The target is a bacterial steroid Delta-isomerase: MPDPVRMEAAVHEYVAAFADGSPERVAALFAEDATVEDPVGTPPHVGREAILVFYAESMKTGAKLTLEGPVRLTADHAVFPFSVHLHWEGSDKRVDVIDTFRFNENNQIIEMRAYFGPLNMHGFA

The starting binder is an antibody Fv: VH: QVQLVQSGAEVKKPGASVKVSCKAFGYTFIFSNIHWVRQAPGQGLEWVGWIAPFFGSTRYAQKFQGRVTMTRDTSISTAYMELSRLRSDDTAVYYCARSEFLFMRIFPSWGQGTMVTVSS VL: DIQMTQSPSSVSASVGDRVTIACQASQYIDDDLNWYQQRPGKAPQLLIYKASIYQSGVPSRFSGSGSGTDFTLTINSLQPEDFATYYCQQYYDKTLTFGGGTKLEIK

Computed backbone of the complex, before any changes:
Amino acid sequence: MPDPVRMEAAVHEYVAAFADGSPERVAALFAEDATVEDPVGTPPHVGREAILVFYAESMKTGAKLTLEGPVRLTADHAVFPFSVHLHWEGSDKRVDVIDTFRFNENNQIIEMRAYFGPLNMHGFA
Amino acid sequence: QVQLVQSGAEVKKPGASVKVSCKAFGYTFIFSNIHWVRQAPGQGLEWVGWIAPFFGSTRYAQKFQGRVTMTRDTSISTAYMELSRLRSDDTAVYYCARSEFLFMRIFPSWGQGTMVTVSS
Amino acid sequence: DIQMTQSPSSVSASVGDRVTIACQASQYIDDDLNWYQQRPGKAPQLLIYKASIYQSGVPSRFSGSGSGTDFTLTINSLQPEDFATYYCQQYYDKTLTFGGGTKLEIK
């Protein structure tokens, strides 16, 4: 079973990696064969290399994350609410998101899913 | 599996308009952008523009400004490209292609193409 | 608009050969460059994105490299199915542009 202290630490590292604009720090949290579905309902990014590219591209917006509540932990999941603040198409935007991370026995993320829809996106329309 | 299925071939006269459809399967339509790319017979690829289906916002290549309109119907997961005042040099295969939501303009999925022939 | 210049426009080669295709941007594009393969009568297919990252299912004989303005696609040990046209595409700018294509033909 993954370690819940390490699972929670991974969430804080994820947020800190965005603050630094380091997609490499984000990619390092994932297993080699991990998936990122962001948002849920879109084709996942499969493998650490594709995940690195996804986060590198999203960080070009200047995206910064703010935790909006405590991290929830299960035996192998971390679930957390946060907001994304970014600059896109000439103005500042905010997206309100819940992520889920599922971890393997080595405390690496094997599945990330981001939950948001149109009503969670502010400043886009 | 992501799949983009386009409407059938069209034959038009100069000065007419054509509207090509692109129906999406295998993903949530509003969370990816649809690009339109054309290819004249024996020629290379030319980007026409894109639509963000959720917002309805568009961007067109300068060459097509004023002649192209891209729309969508989110209830049937379908994007449209309409090209007006057709000329013989608009004869091409018109492709739709899916790019990632918001940030990436990489085309992992393409429609089969729609041949549009403009002849008198 | 950022102009993408591919060279050569065509190349003749034999099965087993190594082929290198060049793509040059008219200005800096970082590594925001994709490569597509198009077989006759088919839609383009993504091979490589972000200059060097393989799309899922692409054979390892394909490799991409470069950054800034100068990029290459290399095909090692050509196979019969590799005879197609190859396009680069930049996505650094809001207006997307393709290279003119390189047709790879059997010698």
């Amino acid at each position: 079973m993954p370690d819940p202290v390490r699972m929670e630490a991974a969430v804080h590292e994820y947020v800190a990696a965005f603050a630094d604009g380091s997609p490499e720090r984000v990619a390092a949290l994932f297993a080699e064969d991990a998936t990122v579905e962001d948002p849920v309902g879109t084709p996942p990014h499969v493998g650490r290399e594709a995940i690195l590219v996804f986060y590198a591209e999203s960080m070009k917006t200047g995206a910064k994350l703010t935790l909006e509540g405590p991290v929830r932990l299960t035996a192998d999941h971390a679930v957390f609410p946060f907001s994304v603040h970014l600059h896109w198409e000439g103005s500042d935007k905010r997206v309100d998101v819940i992520d889920t991370f599922r971890f393997n026995e080595n405390n690496q993320i094997i599945e990330m899913r981001a939950y948001f829809g149109p009503l969670n996106m502010h400043g886009f329309a | 599996q992501v799949q983009l299925v386009q409407s059938g071939a069209e034959v038009k006269k100069p000065g007419a308009s054509v509207k090509v459809s692109c129906k999406a399967f295998g993903y949530t339509f509003i969370f990816s952008n649809i690009h339109w790319v054309r290819q004249a017979p024996g020629q290379g690829l030319e980007w026409v523009g894109w639509i963000a289906p959720f917002f309805g916002s568009t961007r067109y290549a300068q060459k097509f400004q004023g002649r192209v309109t891209m729309t969508r119907d989110t209830s049937i997961s379908t994007a449209y490209m309409e090209l007006s005042r057709l000329r013989s040099d608009d004869t091409a295969v018109y492709y739709c292609a899916r790019s990632e939501f918001l940030f990436m303009r990489i085309f992992p999925s393409w429609g089969q193409g729609t041949m549009v022939t403009v002849s008198s | 608009d950022i102009q993408m210049t591919q060279s050569p426009s065509s190349v003749s080669a034999s099965v087993g050969d190594r082929v290198t295709i060049a793509c040059q941007a008219s200005q800096y594009i970082d590594d925001d460059l994709n490569w597509y393969q198009q077989r006759p009568g088919k839609a383009p297919q993504l091979l490589i994105y972000k200059a060097s990252i393989y799309q899922s299912g692409v054979p390892s004989r394909f490799s991409g490299s470069g950054s800034g303005t100068d990029f290459t696609l290399t095909i090692n040990s050509l196979q019969p199915e590799d005879f197609a046209t190859y396009y680069c595409q930049q996505y650094y700018d809001k207006t997307l542009t393709f290279g003119g294509g390189t047709k790879l033909e059997i010698k």

Binder residues carry H: or L: for the heavy or light chain, numbered sequentially along each, and unprefixed residues are the target's. The site takes in a loop from P39 to H45, a helical face from E49 to T61, a patch formed by L86, W88 and E89, and a largely nonpolar stretch from F116 to A125.

All structures and binding effects here are computed, not measured. Each variant is made from the parent, the best design so far, and compared with it.

Does H:F103Q damage binding to the target?

Prediction: It does; binding suffers. In the parent, this CDR-H3 ring lies against E57, S58, T61, L86 and W88. Polar glutamine probably cannot replace so broad a packing surface, though the variant's modelled position is too uncertain to show its contacts.

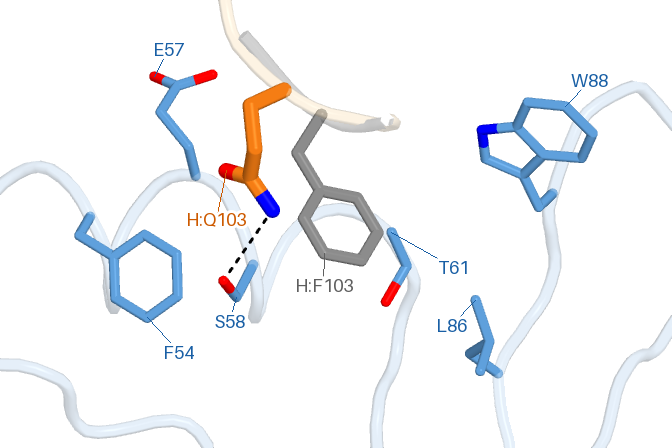
H:F103Q, with the old side chain gray, the new one orange, and target residues F54, E57, S58, T61, L86 and W88 blue. Each close-up shows one of several predicted models, with close polar atoms joined by dashes; a bond that most other predictions lack is treated as absent in the text.

Does H:R59N do anything to binding at all?

Prediction: Not really; it is neutral, and the parent stays. Asparagine gives up the CDR-H2 salt bridge to E89. Elsewhere, a backbone hydrogen bond from H:L102 to W88 disappears, while L:I53 picks up V53. The salt bridge seems dispensable in this setting.

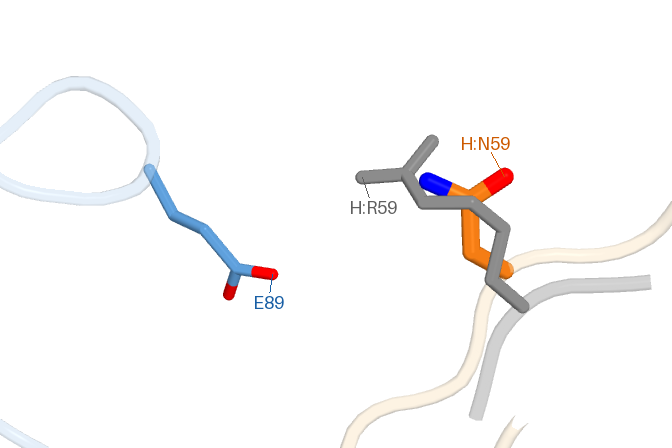
H:R59N beside target residue E89.

Does the H:F101I variant gain or lose affinity compared with the parent?

Prediction: It loses affinity. H:F101 in CDR-H3 rests on F116 and M121, natural partners for an aromatic ring. The variant cannot be placed reliably, but since isoleucine is also hydrophobic, the ring's reach or flatness likely matters.

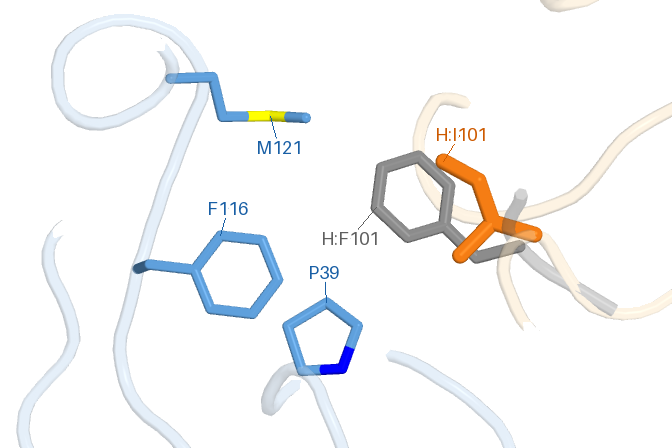
H:F101I laid onto the parent's pose, with target residues P39, F116 and M121.

Would the H:F103P variant outcompete the parent for the target?

Prediction: No, plausibly it would lose. Proline removes the ring between the target's helix and W88, and may also distort the loop. No trustworthy pose emerges, but both swaps at this position suggest a need for a large nonpolar side chain.

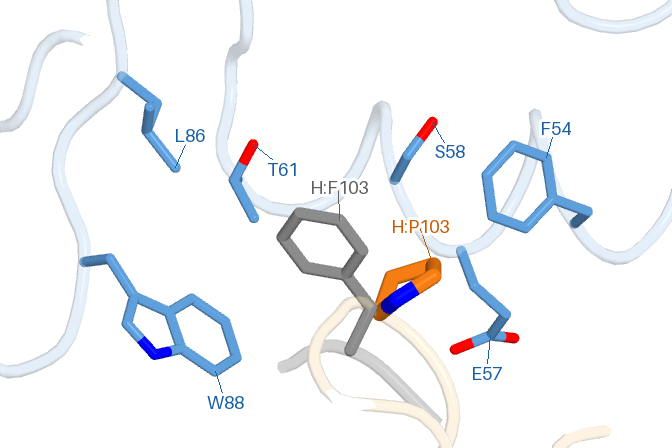
H:F103P among target residues F54, E57, S58, T61, L86 and W88.

Does H:F31H harm binding?

Prediction: It doesn't; binding is stable, and the parent is kept. In CDR-H1, phenylalanine touches P39, T42, G117 and P118. Histidine holds only P39, while H:F103 gains contact with F54. A more polar ring appears adequate here, even with a smaller footprint.

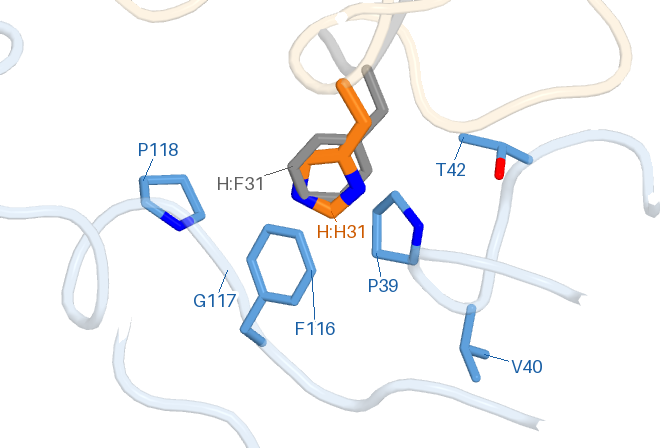
H:F31H with target residues P39, V40, T42, F116, G117 and P118.

Does H:F54I have any effect on binding?

Prediction: Yes, it strengthens it greatly, and this variant becomes the parent. The CDR-H2 phenylalanine meets only P118, whereas isoleucine meets both P118 and M121. Meanwhile H:F103 gains the target's F54, and H:F31 lets go of P118. A compact, branched side chain probably nests better between the proline and methionine.

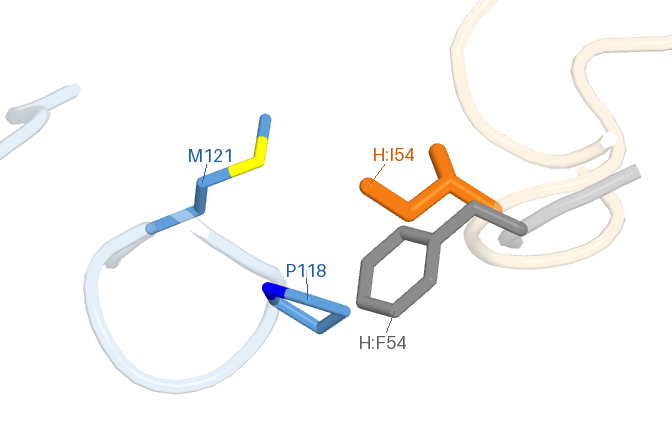
H:F54I next to target residues P118 and M121.

Does H:I54L raise or lower affinity relative to the parent?

Prediction: It lowers affinity. Leucine still touches P118 and M121, but H:Y27 loses P43, H:E100 loses H45, and the salt bridge from H:R59 to E89 breaks. Isoleucine branches closer to the backbone than either leucine or phenylalanine, which may seat the whole binder better.

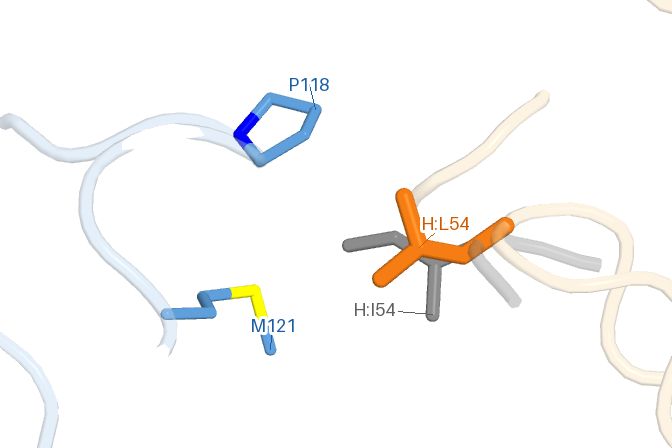
H:I54L next to target residues P118 and M121.

Would the H:A52M variant beat the parent to the target?

Prediction: Plausibly not; they look evenly matched, so alanine stays. This CDR-H2 alanine only grazes W88, and methionine settles against it. H:F55 gains P118, and salt bridges form from H:R105 to E89 and from L:D30 to K60. However, H:I54 loses M121, H:E100 loses H45 and H:L102 loses F124, so the changes may cancel.

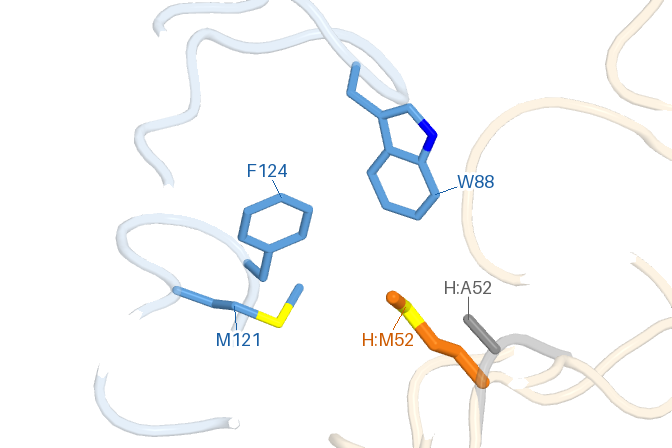
H:A52M with target residues W88, M121 and F124.

Does H:R105Q damage binding?

Prediction: It doesn't; binding holds steady, and the parent is unchanged. Glutamine removes a CDR-H3 positive charge near K60 and makes no lasting contact itself. L:D30 pairs with K60 and L:K50 leans on E57, but L:D31 nears the like-charged E57, and contacts from H:E100 to H45 and H:L102 to F124 lapse. Any relief from repulsion seems to be offset.

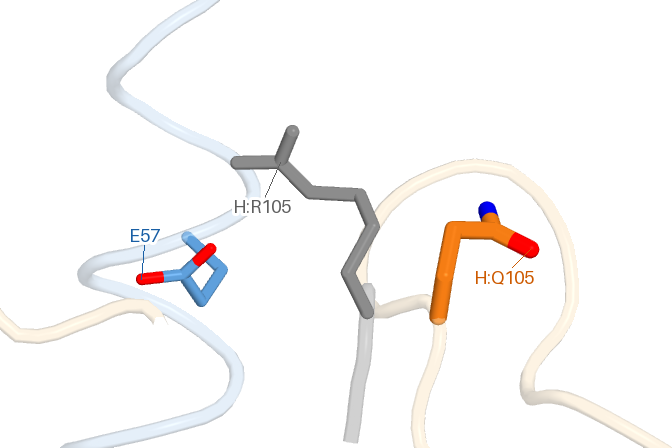
H:R105Q with target residue E57.

Does L:K94F do anything to binding?

Prediction: Yes, it weakens it. The CDR-L3 lysine has no consistent partner on the target, while phenylalanine reaches W88. The contacts do not explain the loss, a reminder that added packing need not help.

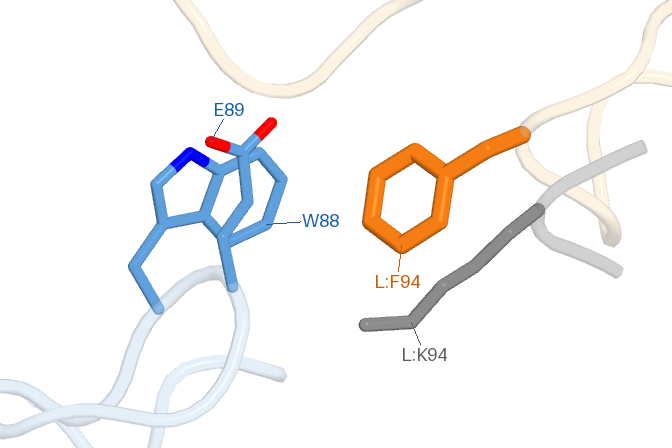
L:K94F near target residues W88 and E89.

Does the L:I53Y variant gain or lose affinity against the parent?

Prediction: It gains affinity, and the swap is carried forward. In CDR-L2, isoleucine touches E49, while tyrosine spans E49 and V53, a helical turn apart. A longer ring with a polar tip plausibly suits this mix of charged and nonpolar surface.

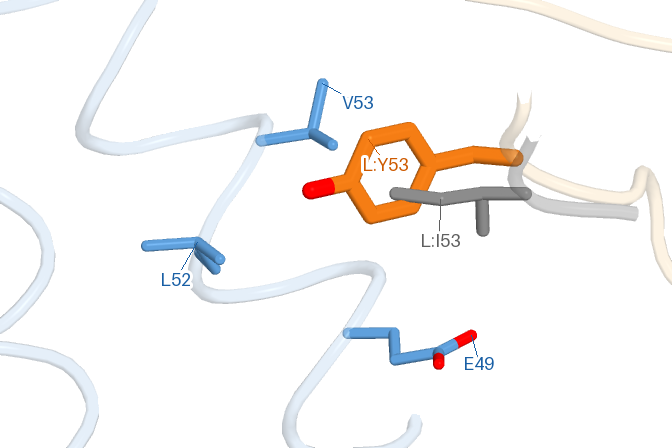
L:I53Y alongside target residues E49, L52 and V53.

Would the H:F31I variant outcompete the parent?

Prediction: No, it would likely lose. Phenylalanine here covers P39, T42 and G117, and isoleucine keeps only P39. H:V2 gains P43, but H:F101 loses F116. Histidine also keeps only P39 yet is tolerated in an earlier parent, so the difference may lie in a flat ring or in preserving the H:F101 contact.

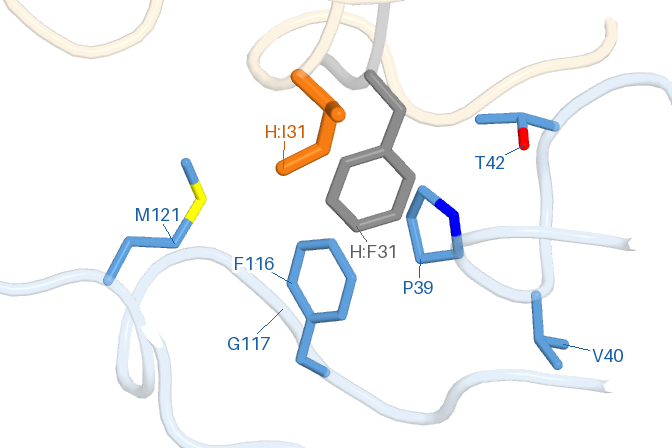
H:F31I with target residues P39, V40, T42, F116, G117 and M121.

Does H:L102S hurt binding to the target?

Prediction: It does; binding suffers badly. This CDR-H3 leucine lies against W88 and F124, and its backbone hydrogen-bonds to W88. Serine sustains none of this, and H:F103 also loses F54 while L:Y91 loses E57. Leucine's nonpolar bulk probably anchors the loop against the target's aromatic rings.

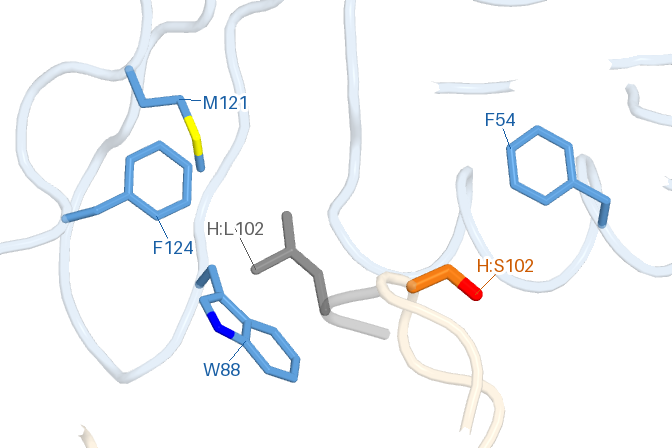
H:L102S among target residues F54, W88, M121 and F124.

Does H:S57K change binding at all?

Prediction: Yes, it strengthens it, and the swap joins the parent. The CDR-H2 serine makes no stable contact, whereas lysine extends along W88 and E89. Its long hydrocarbon stem likely supplies useful packing. The positive charge may also suit E89, although no salt bridge is modelled between them.

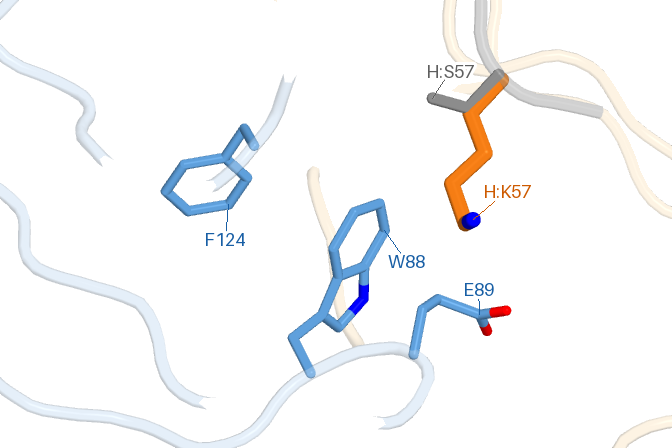
H:S57K with target residues W88, E89 and F124.

Does the H:R98L variant gain affinity or lose it?

Prediction: It loses affinity. Arginine at the base of CDR-H3 rests on P43, a contact leucine fails to keep. H:Y27 gains T42, but H:T28 loses its packing and backbone-to-backbone hydrogen bond with G41, and H:E100 loses H45. Arginine may help align these neighbors with the target's loop.

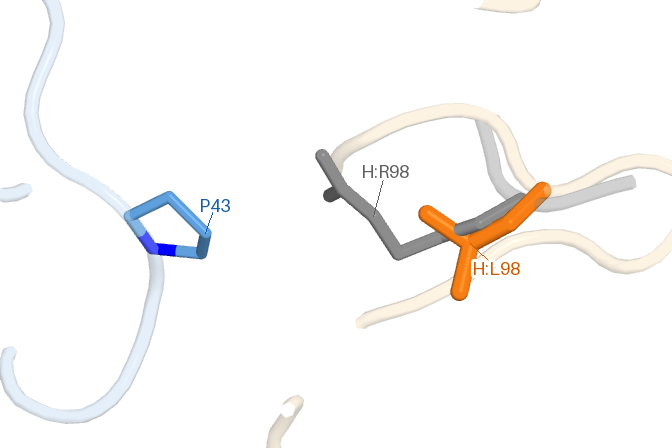
H:R98L beside target residue P43.

Would the L:D32W variant win out over the parent?

Prediction: No, plausibly it would lose by a wide margin. The CDR-L1 aspartate forms a salt bridge with K60, despite sitting near E57. Tryptophan touches K60 without pairing its charge, and the bridge from L:K50 to E57 also goes. Lost charge pairing, perhaps with crowding, is the likely cost.

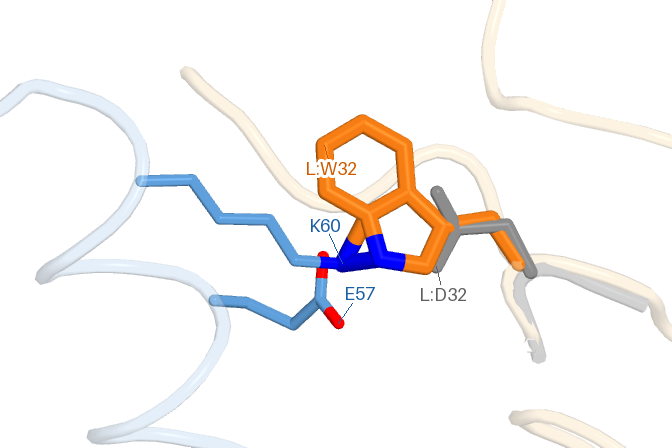
L:D32W with target residues E57 and K60.

The best design overall is H:F54I/H:S57K/L:I53Y, predicted to bind far better than the start: VH: QVQLVQSGAEVKKPGASVKVSCKAFGYTFIFSNIHWVRQAPGQGLEWVGWIAPIFGKTRYAQKFQGRVTMTRDTSISTAYMELSRLRSDDTAVYYCARSEFLFMRIFPSWGQGTMVTVSS VL: DIQMTQSPSSVSASVGDRVTIACQASQYIDDDLNWYQQRPGKAPQLLIYKASYYQSGVPSRFSGSGSGTDFTLTINSLQPEDFATYYCQQYYDKTLTFGGGTKLEIK

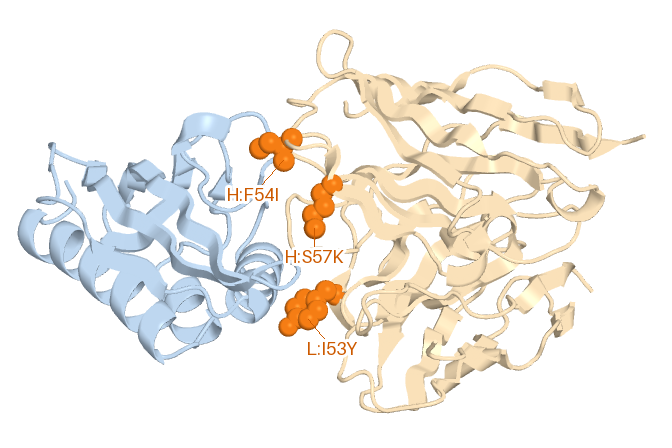
The final complex, with the target pale blue, the binder pale orange, and side chains that differ from the start as orange spheres.

What, then, does this target want from a binder? The predictions favor a hydrophobic CDR-H3, with an aromatic H:F101 on F116 and M121, a bulky aliphatic H:L102 on W88 and F124, and an aromatic H:F103 against the helix. Around that core they favor isoleucine at H:54 for P118 and M121, a long lysine at H:57 for W88 and E89, and tyrosine at L:53 for E49 and V53. They also favor keeping a ring at H:31, arginine at H:98, and the complementary charges of L:D32 and L:K50 facing K60 and E57.

The modelled results argue against shrinking the CDR-H3 core or making it polar, trading the L:D32 charge for bulk, placing phenylalanine at L:94, and treating leucine and isoleucine as interchangeable at H:54. H:52, H:59 and H:105 tolerate the swaps tried, without benefit.